User: The target is a glutaredoxin domain-containing protein from Asteroideae.

Target sequence: MSNTKIDDSFSDQWQQWAALSFGYQTALRVKNMVFERPVVVFSKSSCILSHTVKSLFNDFGVNPTIYELDEIARGREIEQALSVLGCSTLPTVFIGGELVGGANEIMSLQLKSGLKPMLIRAGALWV

Starting binder sequence: DSESDEEAIDELAMQEGQLLEIREEIREVREAGAPSESMERLLKRVERNLRRIRRAFRRFRRRRRQQ

In silico complex, binder last:
Amino acid sequence: MSNTKIDDSFSDQWQQWAALSFGYQTALRVKNMVFERPVVVFSKSSCILSHTVKSLFNDFGVNPTIYELDEIARGREIEQALSVLGCSTLPTVFIGGELVGGANEIMSLQLKSGLKPMLIRAGALWV
Amino acid sequence: DSESDEEAIDELAMQEGQLLEIREEIREVREAGAPSESMERLLKRVERNLRRIRRAFRRFRRRRRQQ
Repeated sequence: MSNTKIDDSFSDQWQQWAALSFGYQTALRVKNMVFERPVVVFSKSSCILSHTVKSLFNDFGVNPTIYELDEIARGREIEQALSVLGCSTLPTVFIGGELVGGANEIMSLQLKSGLKPMLIRAGALWV
Repeated sequence: DSESDEEAIDELAMQEGQLLEIREEIREVREAGAPSESMERLLKRVERNLRRIRRAFRRFRRRRRQQ
């Protein structure tokens, strides 16, 4: 499965992805979800790693917006859409509307002290 | 059913693998002599979630045997 990361061209890829009739409504929905709040996490209620990711954000005083894909309407479509965007694992984390990756990427950023600057840039954390 | 259980088991195995990878990364940083309070908290959370995953595996094994 491709693990190509989404970077500075994220909105261009949204347009390309949305060109397909199946993906347009789902792509628009995901775009709205990830830009509505500074930190957005897609998860499932069975996902144990989501507790770790939430706790890391909580250590900064940041409460991420978490969507449990097994509990929301058309959650499987969102999960499939995330896989096409290059993230095939849950939890999937967006900061400032940009895809950061899964739990390993978040935990590695914390070890490298890179997570706090991202949160500041997204307006989730104030210094 | 068993198809749903196989999906859940696969997800748990993937989560376990990810936690084992990050635990090793934390241990390498500790061995290099740069421990921090936030790193130790992360390690504790990783180890707690590994225990949760293993407990969840036991529950799926129990359900299969009762079928």

Expert: All structures and binding outcomes here come from a structure prediction model, and none is measured in an experiment.

User: What does E21V/E25R do to the starting binder?

Expert: This design is predicted to bind more weakly, so the starting sequence stays. On the binder's first helix, E21 originally hydrogen-bonds to target N104, while E25 hydrogen-bonds to target S108 and rests against L111. Valine cannot make a side-chain hydrogen bond, and arginine reverses the charge at position 25. Either could hurt, but the mutant cannot be placed reliably on the target, so its contacts are unknown.

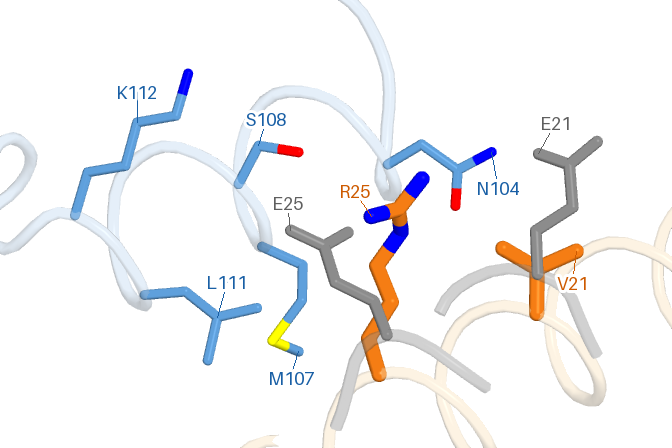
E21V and E25R near target N104, S108 and L111, with old side chains in gray, new ones in orange and target residues in blue. Here and below, any dashes link polar atoms that lie close in one sampled model; some don't hold up in repeat predictions, and the text doesn't count them.

User: How about I22L/R41A?

Expert: It is a poorer predicted binder than the start and is set aside. Binder I22, on the first helix, lies against target M107, and binder R41, on the second, forms a salt bridge with target D59. Leucine changes the branching of the hydrophobic side chain, and alanine removes the charge that the bridge needs. With no dependable model of the new complex, the two effects cannot be separated.

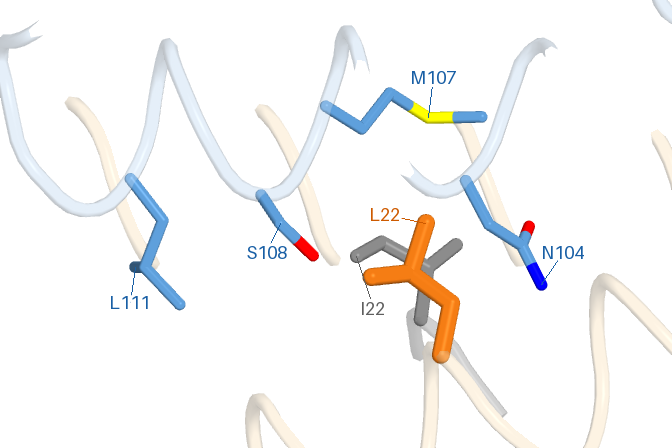
I22L beside target N104, M107, S108 and L111.

User: What happens with E25P/R45F?

Expert: The pair is predicted to destabilize the complex, and the start remains the best design so far. Binder R45, on the second helix, contacts target S55 and pairs with the charge of D59, a pairing phenylalanine cannot make. Proline at binder position 25 gives up the group that bonds to target S108 and tends to disrupt helices. Both are plausible costs, though the mutant's placement is uncertain.

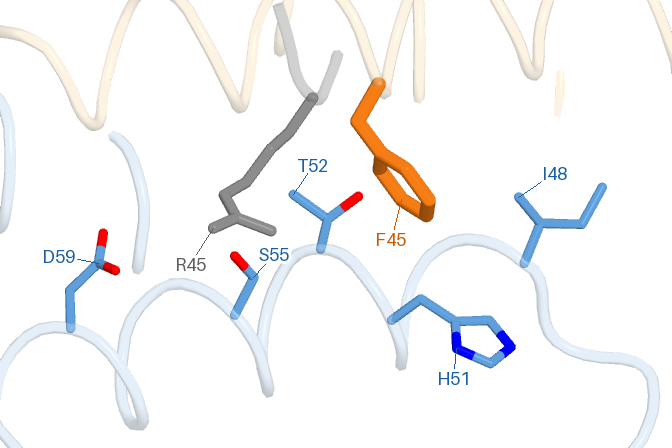
R45F with target H51, T52, S55 and D59.

User: And R45L/F57Q?

Expert: This design is predicted to bind more tightly, and both mutations are carried forward. Binder L45 loses the salt bridge to target D59 but sits against T52 as well as S55, which suggests that a medium-sized nonpolar side chain suits this stretch of target helix. Binder position 57, farther along the second helix, has no lasting target contact as either residue. The contacts point toward L45, but F57Q could contribute indirectly.

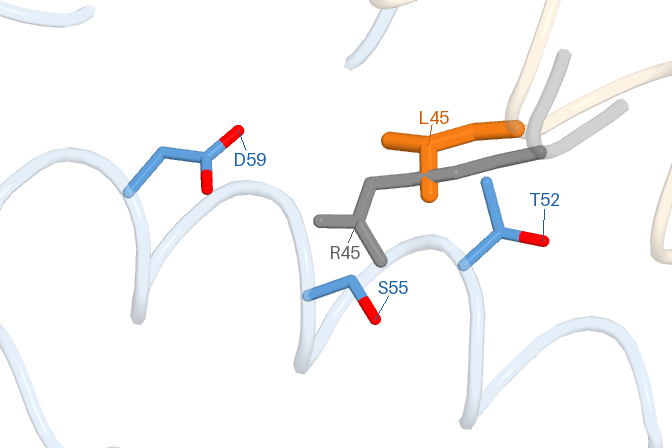
R45L facing target T52, S55 and D59.

User: What comes of Q18E/L45R?

Expert: Predicted binding is weaker than for the best design so far, so neither mutation is kept. Binder Q18, on the first helix, leans on target L49, and glutamate would put a negative charge beside that hydrophobic residue. L45R also removes the binder leucine that meets target T52 and S55. Either might account for the decline, and the prediction gives no clear arrangement to decide between them.

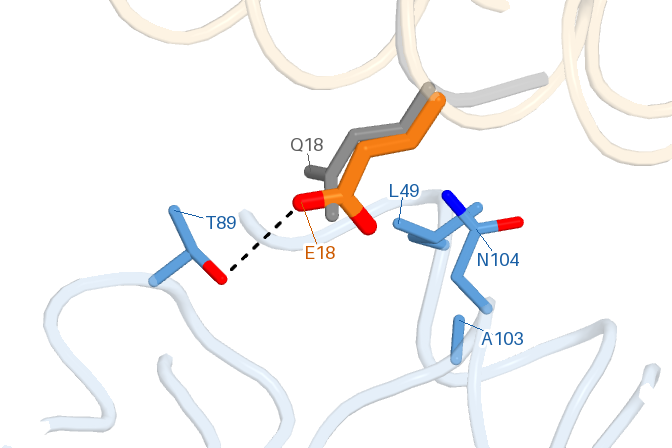
Q18E near target L49, T89, A103 and N104.

User: How does E11D/Q18M compare?

Expert: Predicted binding is about the same, and the best design so far is unchanged. Binder M18 keeps the contact with target L49, adds one with N104 and makes a backbone hydrogen bond with that asparagine. Earlier on the same helix, shortening binder E11 to aspartate loses the salt bridge to target K44. A gain and a loss may cancel, or both may matter little.

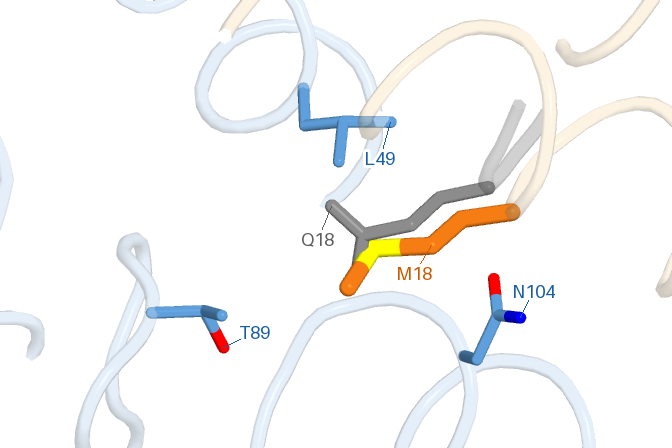
Q18M alongside target L49, T89 and N104.

User: What about Q15H/V46E?

Expert: It is a far poorer predicted binder and is dropped. Binder Q15, on the first helix, nestles against target C47 and L49 and hydrogen-bonds to the backbone of I48 and L49. A histidine ring may be unable to reproduce that geometry. Binder V46, on the second helix, only grazes target M107, but glutamate would bring a charge near that nonpolar side chain. No trustworthy bound structure emerges to confirm either explanation.

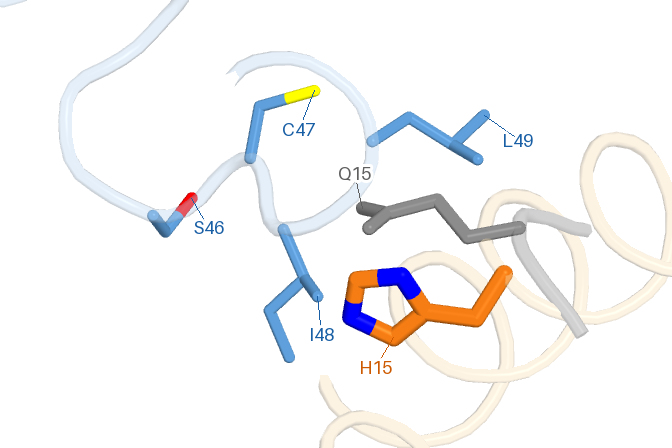
Q15H, overlaid on the earlier design's pose, with target S46, C47, I48 and L49.

User: What is the effect of Q18H/V29W?

Expert: These mutations are predicted to destabilize the complex and are not retained. Histidine replaces the flexible binder glutamine next to target L49 with a stiffer polar ring. Binder V29, late in the first helix, just brushes target L111, and tryptophan needs much more room. Poor fit at either site is possible, but the new contacts cannot be read with confidence.

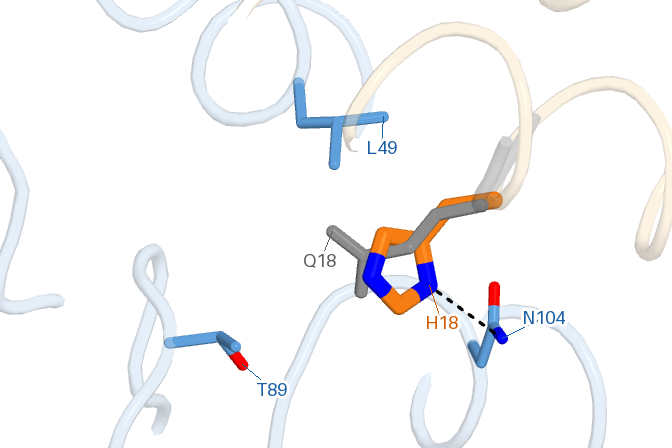
Q18H next to target L49, T89 and N104.

User: And E25H/I53V?

Expert: The design is predicted to bind more weakly, so the R45L/F57Q binder stays. Histidine replaces the binder glutamate that bonds to target S108 and touches L111. On the second helix, valine trims a carbon from binder I53, which contacts target I48. The mutant's position on the target is unresolved, and the old contacts do not show which change matters.

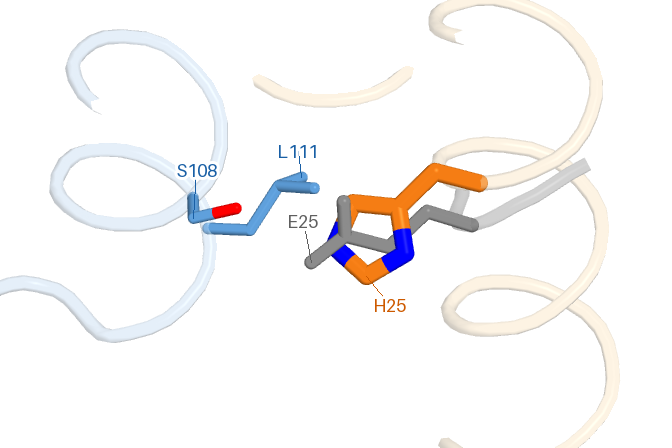
E25H beside target S108 and L111.

User: What does I22K do alone?

Expert: It is predicted to stabilize the complex and joins the best design so far. Binder I22 lies against target N104 and M107. Lysine preserves those contacts and adds hydrogen bonds to target S108 and to both the side chain and backbone of N104. Its hydrocarbon stem and terminal amino group appear well matched to this partly nonpolar, partly polar patch. Binder E21 and E25 lose their hydrogen bonds to target N104 and S108, respectively, so K22 effectively takes over their partners.

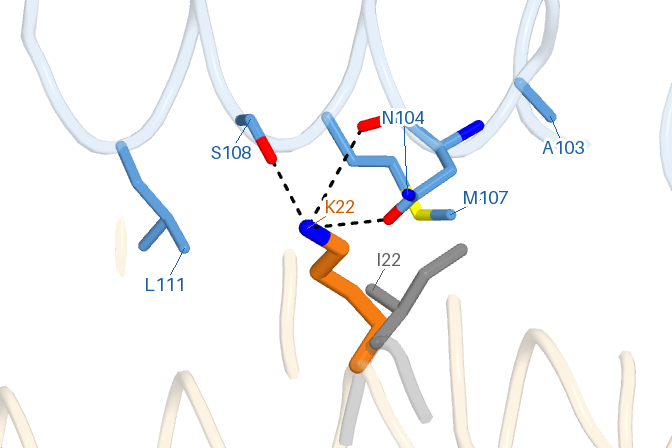
I22K among target N104, M107, S108 and L111.

User: How does L45F/V46I fare?

Expert: It is predicted to bind much more weakly and is discarded. Binder L45 now touches target T52, S55 and L56, whereas phenylalanine meets S55, L56 and D59. Binder I46 makes fuller contact with target M107 than valine does. The ring may fit poorly away from target T52 and beside an acidic residue, or the enlarged neighbors may crowd the interface. The contacts alone do not explain so large a drop.

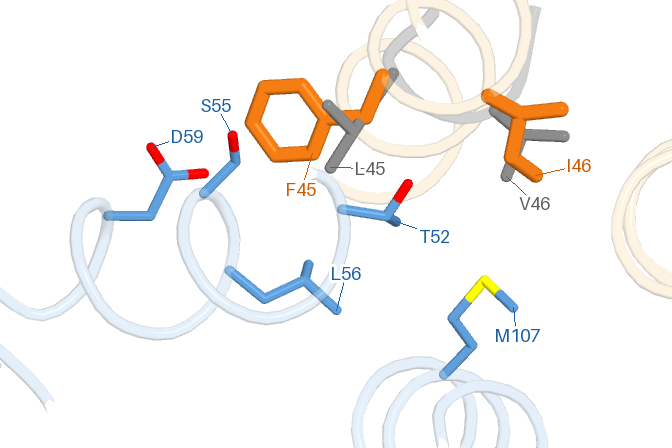
L45F and V46I with target T52, S55, L56, D59 and M107.

User: What about L45A/I53E?

Expert: This pair is predicted to destabilize the complex greatly, and neither mutation is adopted. Binder A45 hardly reaches target T52, S55 and L56, all of which leucine covers. Binder E53 still touches target I48, but sets a charged group by a hydrophobic side chain. Binder N49 gains contact with target T52, apparently too little to offset lost packing, a poorly placed charge or both.

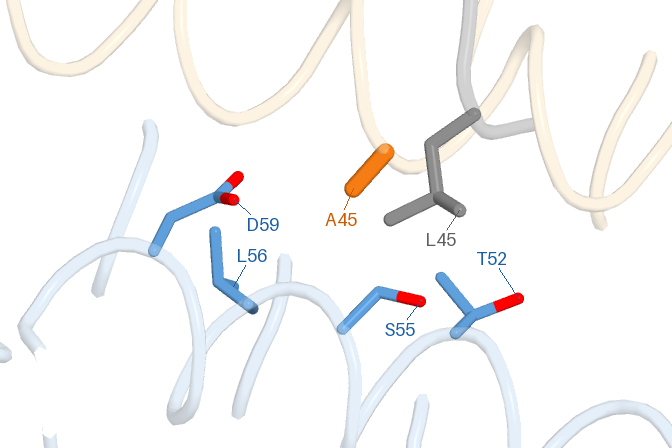
L45A opposite target T52, S55, L56 and D59.

User: What happens with K22L/R52K?

Expert: The result is a much poorer predicted binder, so K22 and R52 stay. Leucine cannot supply the hydrogen bonds that binder K22 makes to target N104 and S108. On the second helix, binder R52 rests on target I48 and H51, and lysine keeps its charge but lacks its broad, flat tip. The missing hydrogen bonds are a reasonable suspect, although R52K may share the cost and the bound arrangement is uncertain.

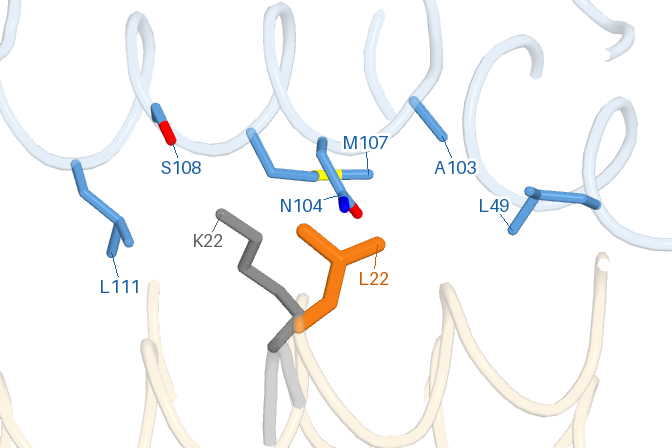
K22L near target L49, N104, M107 and S108.

User: And Q15K/K22L?

Expert: Predicted binding is far weaker, and the design is left behind. It replaces both the binder glutamine that bonds to the backbone of target I48 and L49 and the lysine that bonds to target N104 and S108. Lysine at position 15 can donate hydrogen bonds, but its reach and charge differ from glutamine's. Disturbing both polar anchors may be why no convincing complex is modelled.

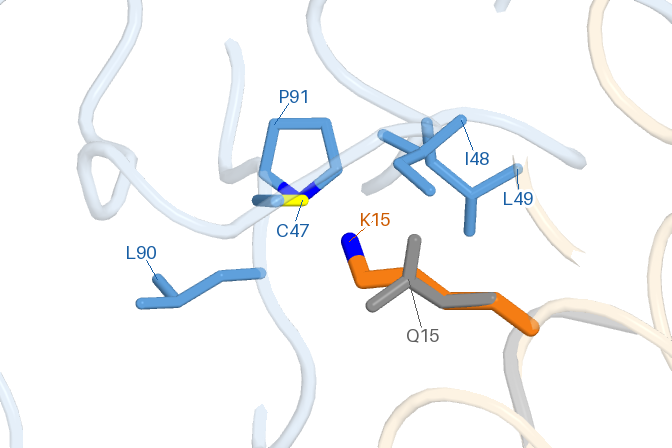
Q15K, superimposed on the earlier design's pose, with target C47, I48, L49, L90 and P91.

User: What does L19R do alone?

Expert: It is predicted to destabilize the complex severely, so leucine stays. Binder L19, on the first helix, spans target L49 and M107, both hydrophobic. Arginine would push a long, charged side chain into that patch, probably at a high cost in lost hydration and fit. Its contacts cannot be established, but the decline belongs to this mutation alone.

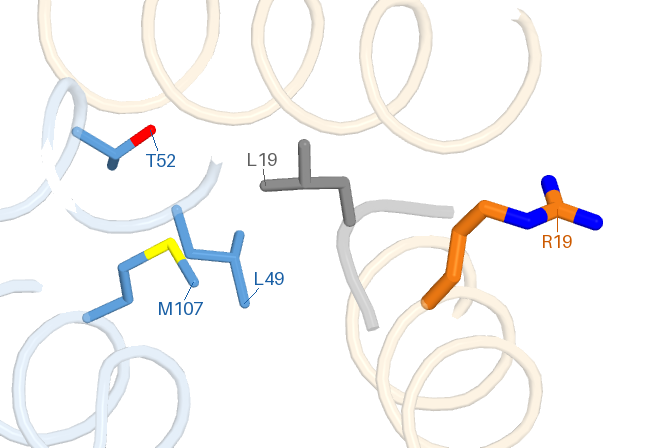
L19R by target L49, T52 and M107.

User: How about I53A/F60I?

Expert: This is a better predicted binder and becomes the best design so far. Binder A53 still contacts target I48 despite its smaller size, while position 60, farther along the second helix, makes no consistent target contact before or after. Alanine favors helices and may let this one settle more comfortably. The contacts do not explain the gain, however, and either mutation could be responsible.

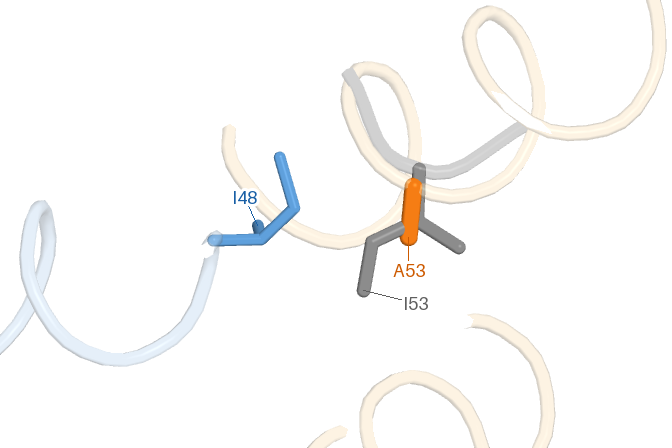
I53A next to target I48.

User: What comes of Q18V/R65A?

Expert: The design is predicted to bind more tightly, and both mutations are kept. By this stage binder Q18 only skims target L49 and N104, whereas valine sits against both, plausibly giving L49 a compact hydrophobic partner. Binder K22 stops packing against target N104 but still hydrogen-bonds to it. Binder position 65, near the end of the second helix, has no persistent target contact as either residue, though an indirect effect of R65A remains possible.

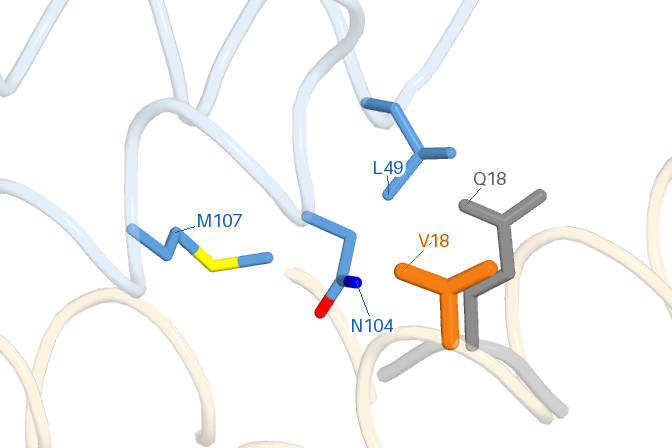
Q18V with target L49, N104 and M107.

User: Which design is best overall?

Expert: The one carrying Q18V/I22K/R45L/I53A/F57Q/F60I/R65A. It is predicted to bind far more tightly than the start, and its interface is modelled with confidence.

Final binder sequence: DSESDEEAIDELAMQEGVLLEKREEIREVREAGAPSESMERLLKLVERNLRRARRAQRRIRRRRAQQ

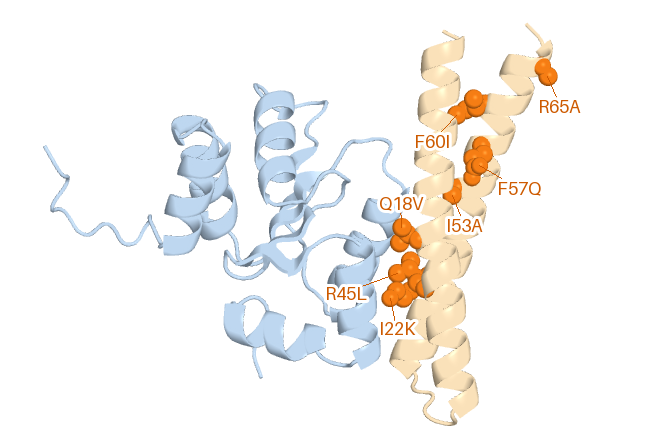
The whole final complex, with the target in pale blue, the binder in pale orange and side chains that differ from the start as orange spheres.

User: What does this target want from a binder?

Expert: The predictions favor two helices that cover the target's hydrophobic residues and add well-placed hydrogen bonds. On the binder's first helix, they favor glutamine at 15 for the backbone of target I48 and L49, leucine at 19 across target L49 and M107, and lysine at 22 to reach past target M107 to N104 and S108. The evidence is cleanest at 19 and 22, where single mutations isolate the effect. Valine at 18 appears to suit target L49, while binder E25 and I26, with M39 from the second helix, cover target L111.

Also on the second helix, binder L42 meets target L56 and Q110, and the predictions favor leucine at 45 against target T52, S55 and L56. Binder N49 hydrogen-bonds to target T52 and joins binder R52 against target I48. A small alanine suffices at binder position 53.

The predictions most clearly disfavor arginine at binder position 19. Designs that replace Q15 or K22, put alanine or phenylalanine at 45, or introduce glutamate at 46 or 53 are also poorer predicted binders, although each of those changes comes paired with another mutation.